# A nanobody against the helical face of YbaB

The surface this nanobody covered on YbaB, a DNA-binding protein from Schaalia hyovaginalis, consisted mainly of two helical stretches, with hydrophobic side chains set among polar ones. No binder described here was made or tested, so all structures and binding effects are computed predictions.

Target sequence: MGDVEEAYARLEAVRARAERQLREAQDRKDQFAQVSRDAQSHSATVRSPRGEVEVTAQATGRILNLTFSSNALALGSEKLAALVTETIARAQHDAATQGITLMSSVLPGDSPFYRSLSVQIEDTFPAPPARPTRGCIIGGSQ

Starting nanobody: QVQLQESGGGLVQAGGSLRLSCAASGSITSNNYMGWYRQAPGKQREFVAISLSRGNLYAGSVKGRFTISRDNAKNTVYLQMNSLEPEDTAVYYCNVIQLTDHYWGQGTQVTVSA

Predicted structure:
Amino acid sequence: MGDVEEAYARLEAVRARAERQLREAQDRKDQFAQVSRDAQSHSATVRSPRGEVEVTAQATGRILNLTFSSNALALGSEKLAALVTETIARAQHDAATQGITLMSSVLPGDSPFYRSLSVQIEDTFPAPPARPTRGCIIGGSQ
Amino acid sequence: QVQLQESGGGLVQAGGSLRLSCAASGSITSNNYMGWYRQAPGKQREFVAISLSRGNLYAGSVKGRFTISRDNAKNTVYLQMNSLEPEDTAVYYCNVIQLTDHYWGQGTQVTVSA
């Protein structure tokens, strides 16, 4: 007699656990979708070292704004084009990497997933080489 | 370097309310995220709320009871905590995410008595 009642109680406990796990998975999925949408629309603004170029880019690669200073106009076309290209690349990289940082902060979890996403970002928006901050002979090279 | 100053913690009875504040100063960029995390005794730090560019995100356990808001001019984030429960007892930490850098406050204690 008690064995039948105990069996039903165990079935109900299993069902309740499964329903809780499903609800928690759906909540996590919804949170991930919201953070992912925000990360994709997030922008980063980067300036070249002397402020010649300023770029605002999104994690999607979209360029929202590009401005030049008078110093930029003095560079000549080839050097300016290289600087713009480098500044764009850095802005795109920064926007994308901040997006990953945001997602991992709110929804910490599967390291292989975030590692894979980081590799994909570096393939799509590689960071340009870092520029020297000290010891550089400004008049000698660029 | 970003410095964070938290305030507003304290002792409150269940059902009560508290409002936390966190002011950021230092090298703050125009694009950052501000949020709140908490750590109860014997538990790991957990996410509470974050101010996103397209609205706010809340942990399921606080949704509907807590409200995050932000004053960009003051670089200050607030957490209005209503209908507090003993399970909300924790040290609450302010967080700023700037690019890949995380900045944390020293935390403010919130204690909710039954």
């Amino acid at each position: 007699m008690g064995d039948v009642e105990e069996a039903y109680a165990r079935l109900e406990a299993v069902r309740a656990r499964a329903e809780r796990q499903l609800r928690e998975a759906q909540d996590r999925k919804d949170q991930f979708a919201q953070v992912s949408r925000d990360a994709q629309s997030h922008s980063a603004t980067v300036r070249s070292p002397r402020g010649e170029v300023e770029v605002t880019a999104q994690a999607t690669g979209r360029i929202l704004n590009l401005t030049f200073s008078s110093n930029a106009l003095a560079l000549g076309s080839e050097k300016l084009a290289a600087l713009v290209t480098e500044t764009i690349a850095r802005a795109q990289h920064d926007a994308a990497t901040q997006g990953i940082t945001l997602m991992s902060s709110v929804l910490p979890g599967d390291s292989p997933f975030y590692r894979s996403l980081s590799v994909q970002i570096e393939d799509t928006f590689p960071a340009p080489p870092a520029r020297p901050t000290r010891g550089c002979i400004i008049g000698g090279s660029q | 370097q970003v410095q964070l100053q938290e305030s507003g913690g304290g002792l409150v009875q269940a059902g009560g309310s508290l409002r936390l504040s966190c002011a950021a100063s230092g090298s703050i960029t125009s694009n950052n995220y501000m949020g709140w995390y908490r750590q109860a005794p014997g538990k790991q730090r957990e996410f509470v709320a974050i101010s996103l560019s397209r609205g706010n995100l809340y942990a399921g356990s606080v949704k509907g009871r807590f409200t995050i808001s932000r004053d960009n001019a003051k670089n200050t984030v607030y957490l209005q905590m209503n209908s507090l429960e003993p399970e909300d007892t924790a040290v609450y930490y302010c967080n700023v995410i700037q690019l890949t850098d995380h900045y944390w406050g020293q935390g403010t204690q919130v204690t909710v008595s039954a």

Residues are numbered sequentially along each chain, without an antibody numbering scheme. One target helix presented Gln31, Gln34, Val35 and Asp38, followed by His42 in a loop and Ser43 in a strand. The other presented Gln98, Thr101, Leu102, Ser105 and Val106. The binder's CDR2 lay mostly along the first and CDR3 along the second. All substitutions were in the binder, each variant being built on the running best, initially the starting design.

## Leu52→Ser/Ile97→Met

The predicted effect of Leu52→Ser/Ile97→Met on affinity was severely detrimental. Leu52 in CDR2 had bridged the helices, touching target Gln34, Asp38 and Leu102, while Ile97 in CDR3 had rested on target Thr101 and Leu102. The variant could not be placed reliably on the target. Serine's small, polar side chain may have left a gap, but methionine could share the blame. The pair was dropped.

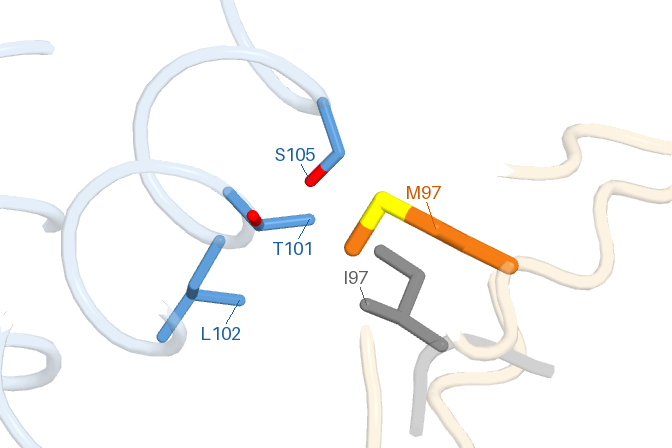
Ile97→Met beside target Thr101, Leu102 and Ser105, with the old side chain gray, the new one orange and target residues blue. Here and below, any dashes link polar atoms that lie close in one sampled model; only those that persist from model to model count as bonds in the text.

## Tyr33→His

The modelled consequence of Tyr33→His was roughly preserved binding. This CDR1 tyrosine had hydrogen-bonded to target Asp38 and His42 and lain against His42, Gln98 and Leu102. The shorter histidine kept only the Leu102 contact. New contacts, including a hydrogen bond from binder Asn31 to target His42, may have compensated. Tyrosine stayed.

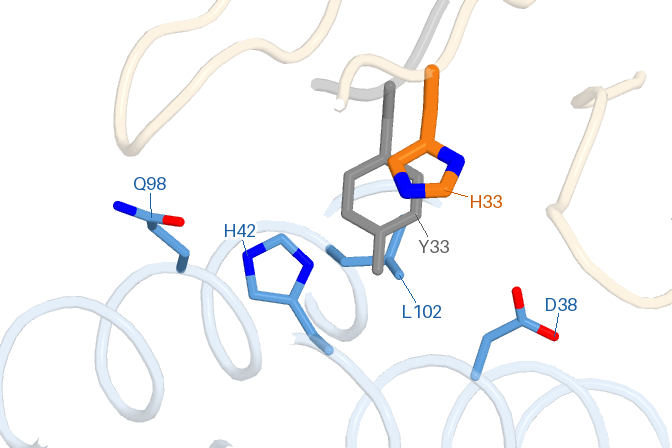
Tyr33→His with target Asp38, His42, Gln98 and Leu102.

## Arg54→Lys

The Arg54→Lys change seemed to do little to predicted binding. Lysine kept this CDR2 position's backbone hydrogen bond to target Asp38 but lost arginine's bond to target Ser41, which therefore looked dispensable. The running best was unchanged.

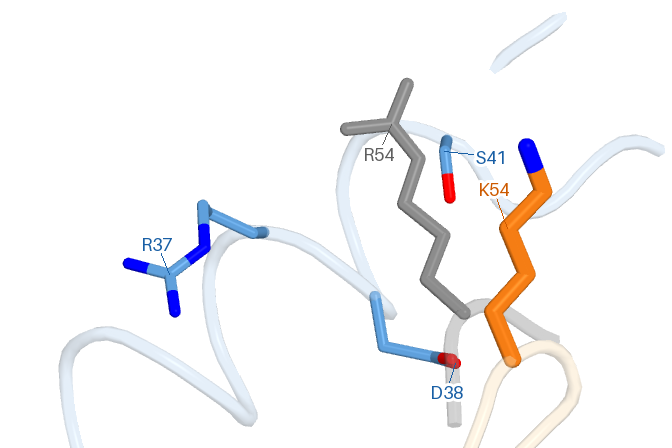
Arg54→Lys with target Arg37, Asp38 and Ser41.

## Leu52→Arg/Ser53→Tyr

With Leu52→Arg/Ser53→Tyr introduced, binding was expected to weaken sharply. Leu52 had fitted between the target helices, and neighbouring Ser53 had held target Asp38 through both backbone and side chain. No dependable binding geometry emerged for the variant. Two bulkier residues, one charged, may have crowded the site, and neither was kept.

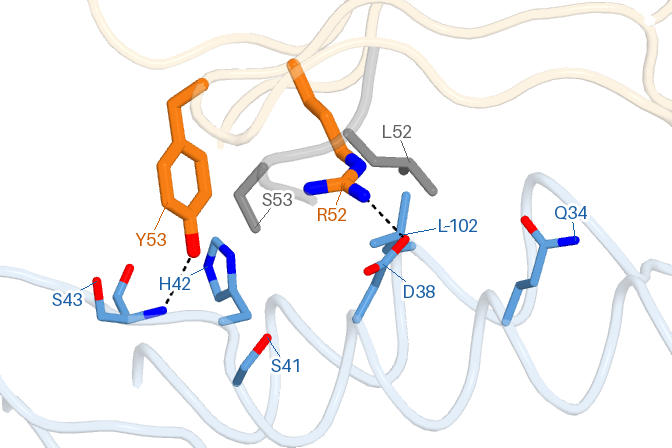
Leu52→Arg/Ser53→Tyr with target Gln34, Asp38, Ser41, His42, Ser43 and Leu102.

## His102→Asp

For His102→Asp, the computed change in binding was a decrease. The CDR3 histidine had leaned on target Thr101 and hydrogen-bonded to target Ser105, whereas aspartate only grazed Ser105. A short carboxylate probably could not replace the ring's reach and packing surface. Histidine was retained.

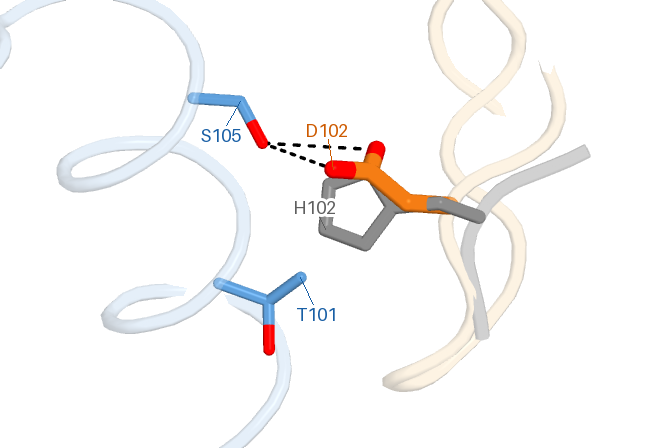
His102→Asp with target Thr101 and Ser105.

## Leu99→His

With Leu99→His, predicted binding improved over the running best. The CDR3 leucine had touched target Asp94, a poor partner for a hydrocarbon side chain. Histidine instead packed against target Gln98 and hydrogen-bonded to it, and binder Thr100 also settled onto that glutamine. A polar ring plausibly suited this patch better, even though binder Tyr33 lost its bond to target Asp38. The variant became the running best.

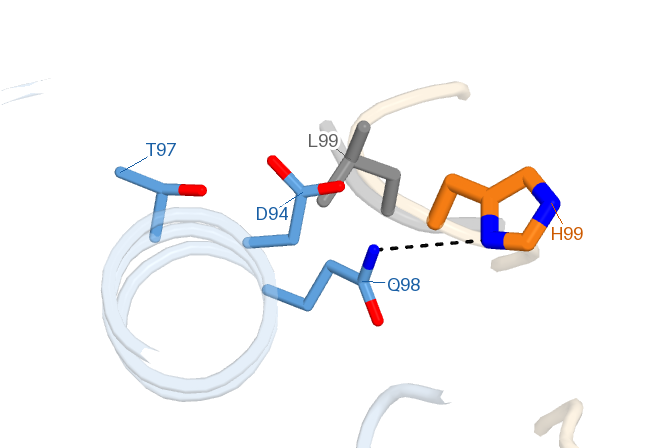
Leu99→His with target Asp94, Thr97 and Gln98.

## Leu52→Ile/His99→Thr

The expected effect of Leu52→Ile/His99→Thr on affinity was strongly detrimental. Isoleucine still touched target Asp38 and Leu102 but no longer Gln34, and threonine met target Gln98 without histidine's hydrogen bond. Binder Ile50 also left target Val106. Branching nearer the backbone at position 52 may have disturbed CDR2, though the two substitutions could not be separated. Both were discarded.

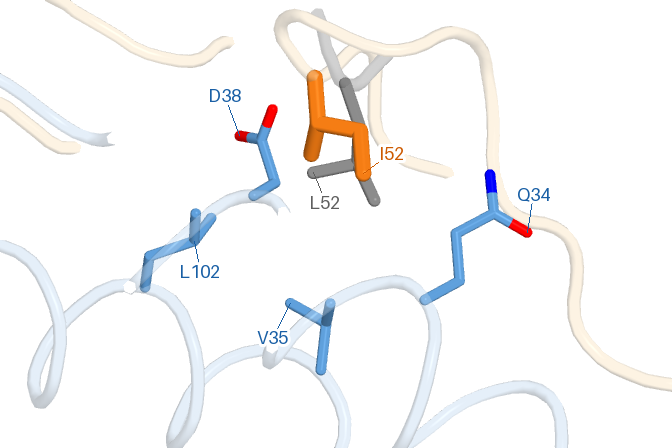
Leu52→Ile with target Gln34, Val35, Asp38 and Leu102.

## Ile97→Arg

The predicted consequence of Ile97→Arg was greatly weakened binding. In the running best, Ile97 only brushed target Thr101, Leu102 and Ser105. Arginine packed against Ser105 and hydrogen-bonded to it, but binder Ser53 and Arg54 lost contacts with target Asp38, and binder Thr100 left target Gln98. The long, charged side chain probably fitted poorly beside target Leu102, costing more than its new bond returned. Isoleucine stayed.

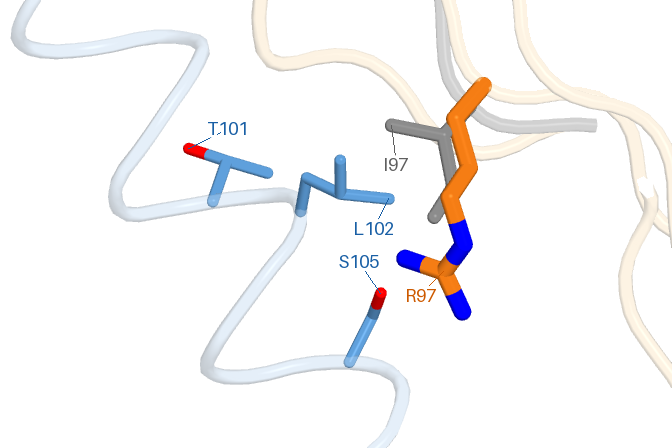
Ile97→Arg with target Thr101, Leu102 and Ser105.

## Asn56→His/His99→Tyr

The Asn56→His/His99→Tyr change seemed to hurt modelled binding. Position 56 in CDR2 kept its backbone hydrogen bond to target Gln34. Tyrosine lay against target Gln98 without bonding to it, and binder His102 lost its bond to target Ser105. The larger ring may have shifted CDR3, although a cost from His56 could not be excluded. The pair was not adopted.

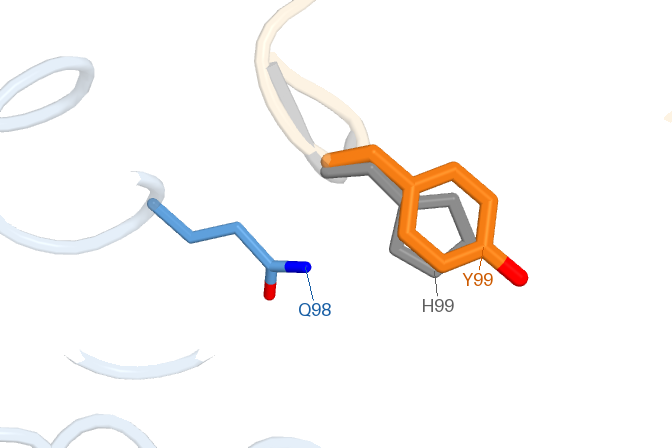
His99→Tyr with target Gln98.

## Ile50→Asn/Thr100→Ile

Once Ile50→Asn/Thr100→Ile was introduced, binding was predicted to weaken greatly. Position 50 in CDR2 still touched target Val106, but now set a polar amide against a hydrophobic side chain. Isoleucine at 100 kept target Gln98 and lost Thr97. Binder Phe47 gained contacts while binder Asn31 lost target Ser43 and Leu52 lost target Leu102, suggesting that the whole nanobody had shifted. Either substitution could have been responsible, and both were dropped.

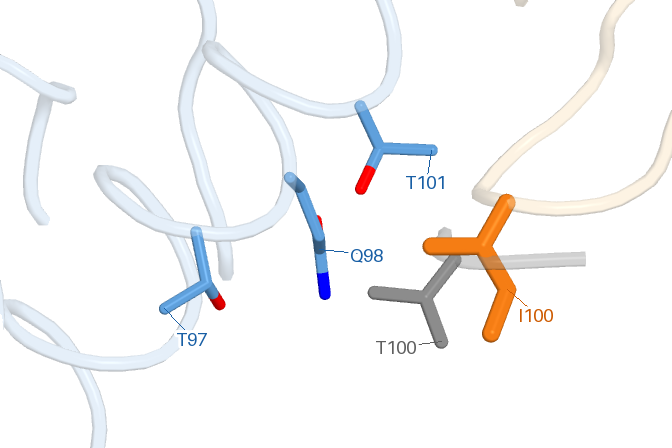
Thr100→Ile with target Thr97, Gln98 and Thr101.

## Asn31→Leu/Leu52→Val

For Asn31→Leu/Leu52→Val, computed binding showed a large decrease. Asn31 in CDR1 had hydrogen-bonded to the backbone of target Ser43, which a leucine side chain cannot do, and valine offered less reach than Leu52 between the helices. The modelled complex was too uncertain to show which mattered more. The running best stood.

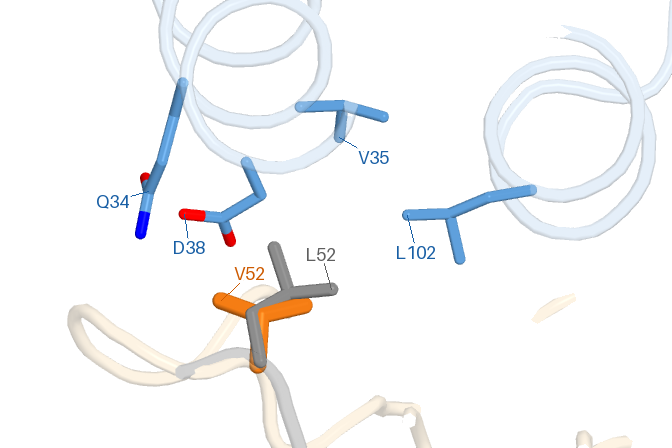
Leu52→Val with target Gln34, Val35, Asp38 and Leu102.

## Ser53→Lys/Leu57→Thr

With Ser53→Lys/Leu57→Thr, modelled binding rose above the running best. Lysine kept the backbone bond to target Asp38 but lost serine's side-chain bond. Leu57 in CDR2 had touched target Gln31 and Val106; threonine kept Gln31, gave up Val106 and hydrogen-bonded to Gln34. Binder Leu52 gained target Val35, while binder Asn56 and His99 lost their hydrogen bonds. A hydroxyl may have suited the glutamines, and a positive charge the nearby aspartate, but neither substitution was examined alone. Both were carried forward.

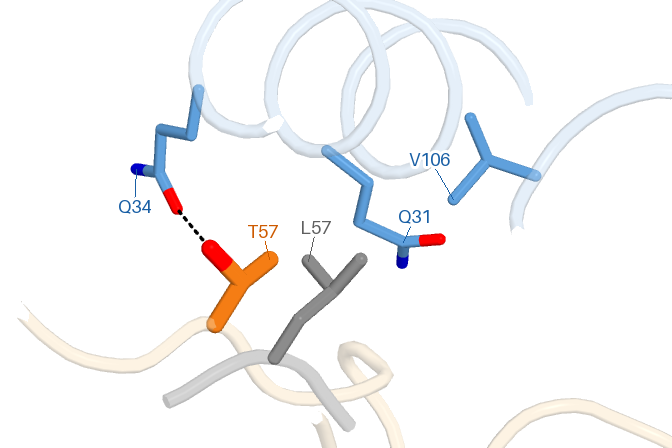
Leu57→Thr with target Gln31, Gln34 and Val106.

## Asn32→Asp/Arg54→Ser

The predicted effect of Asn32→Asp/Arg54→Ser on affinity was beneficial. Position 32 in CDR1 had no persistent target contact before or after. Serine kept arginine's backbone bond to target Asp38 and added side-chain bonds to Asp38 and Gln34. Binder Gly55 also bonded to target Gln34 through its backbone, and binder Thr57 to target Gln31. The small serine may have let CDR2 sit closer, though an indirect contribution from Asp32 remained possible. This became the running best.

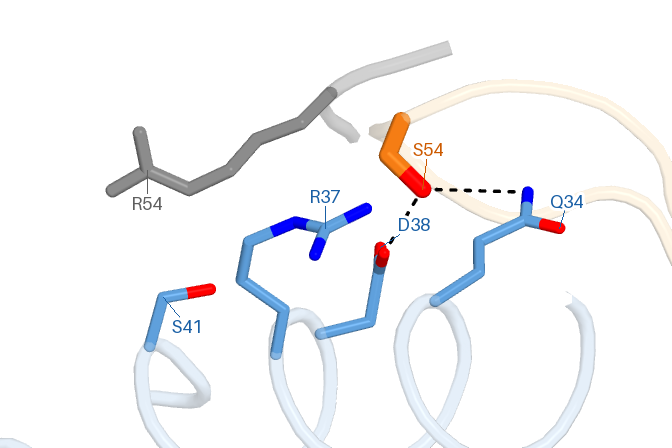
Arg54→Ser with target Gln34, Arg37, Asp38 and Ser41.

## Tyr58→Asn

The computed consequence of Tyr58→Asn was essentially unchanged binding. Both residues bonded to target Gln31 through the CDR2 backbone, which probably explained why the ring could be spared. Tyrosine was kept.

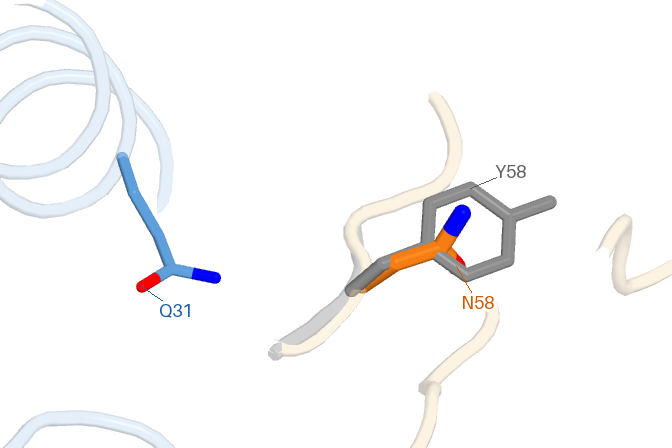
Tyr58→Asn with target Gln31.

## Asn31→His/Leu52→Ile

The Asn31→His/Leu52→Ile change seemed to hurt predicted binding badly. Histidine lost the bond to target Ser43 and found no lasting partner. Leu52 had touched target Gln34, Val35, Asp38 and Leu102, but isoleucine kept only Asp38. Binder Ser54 lost its bond to target Gln34, as did binder Thr57 and Tyr58 to target Gln31. CDR2 appeared to have loosened, through either or both substitutions, and the variant was set aside.

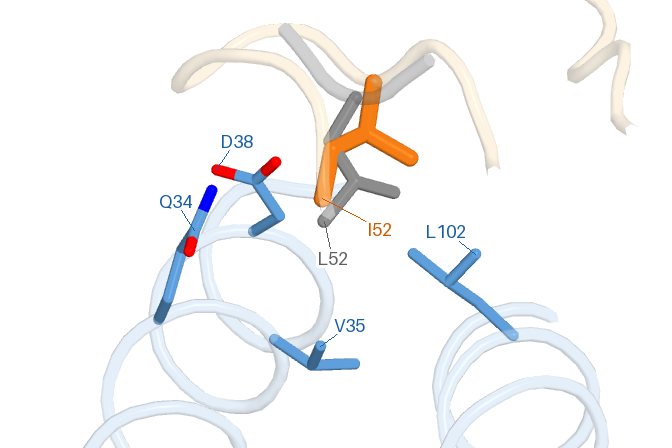
Leu52→Ile with target Gln34, Val35, Asp38 and Leu102.

## The resulting design

The overall best carried Asn32→Asp/Ser53→Lys/Arg54→Ser/Leu57→Thr/Leu99→His and was predicted to bind far better than the starting design. Its confidently modelled interface also included a salt bridge from framework Lys63 to target Asp27.

Final nanobody: QVQLQESGGGLVQAGGSLRLSCAASGSITSNDYMGWYRQAPGKQREFVAISLKSGNTYAGSVKGRFTISRDNAKNTVYLQMNSLEPEDTAVYYCNVIQHTDHYWGQGTQVTVSA

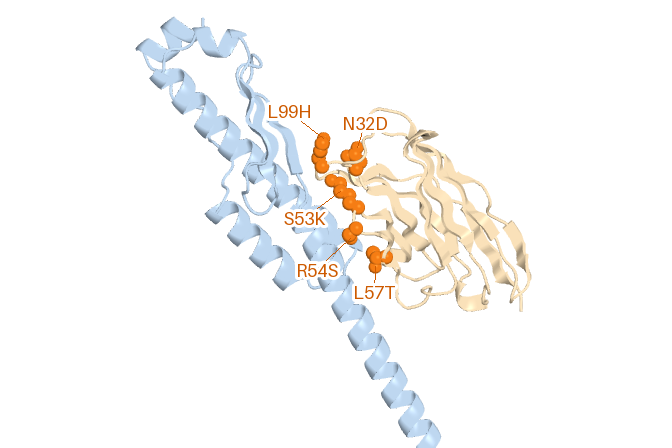
The final complex, with the target pale blue, the binder pale orange and side chains that differ from the start as orange spheres.

## What the predictions favored

The predictions favored a hydrophobic centre on the binder: Leu52 against target Val35 and Leu102, with Phe47 and Ile50 on target Val106. Every variant replacing Leu52 fared far worse, even with isoleucine or valine, although each also carried another substitution.

Along target Gln31, Gln34 and Asp38, they favored CDR2 backbone hydrogen bonds supported by small hydroxyl side chains at binder positions 54 and 57, both of which arrived in paired substitutions. Binder positions 33 and 58 each tolerated a smaller polar residue. At the edges, the best design had Asn31 bonding to target Ser43, His99 against target Gln98 and His102 bonding to target Ser105.

The clearest things to avoid in the binder were arginine at 97 and aspartate at 102, each predicted to weaken binding on its own. Paired variants also argued against replacing Asn31 or His99, and against combining a polar residue at 50 with a hydrophobic one at 100.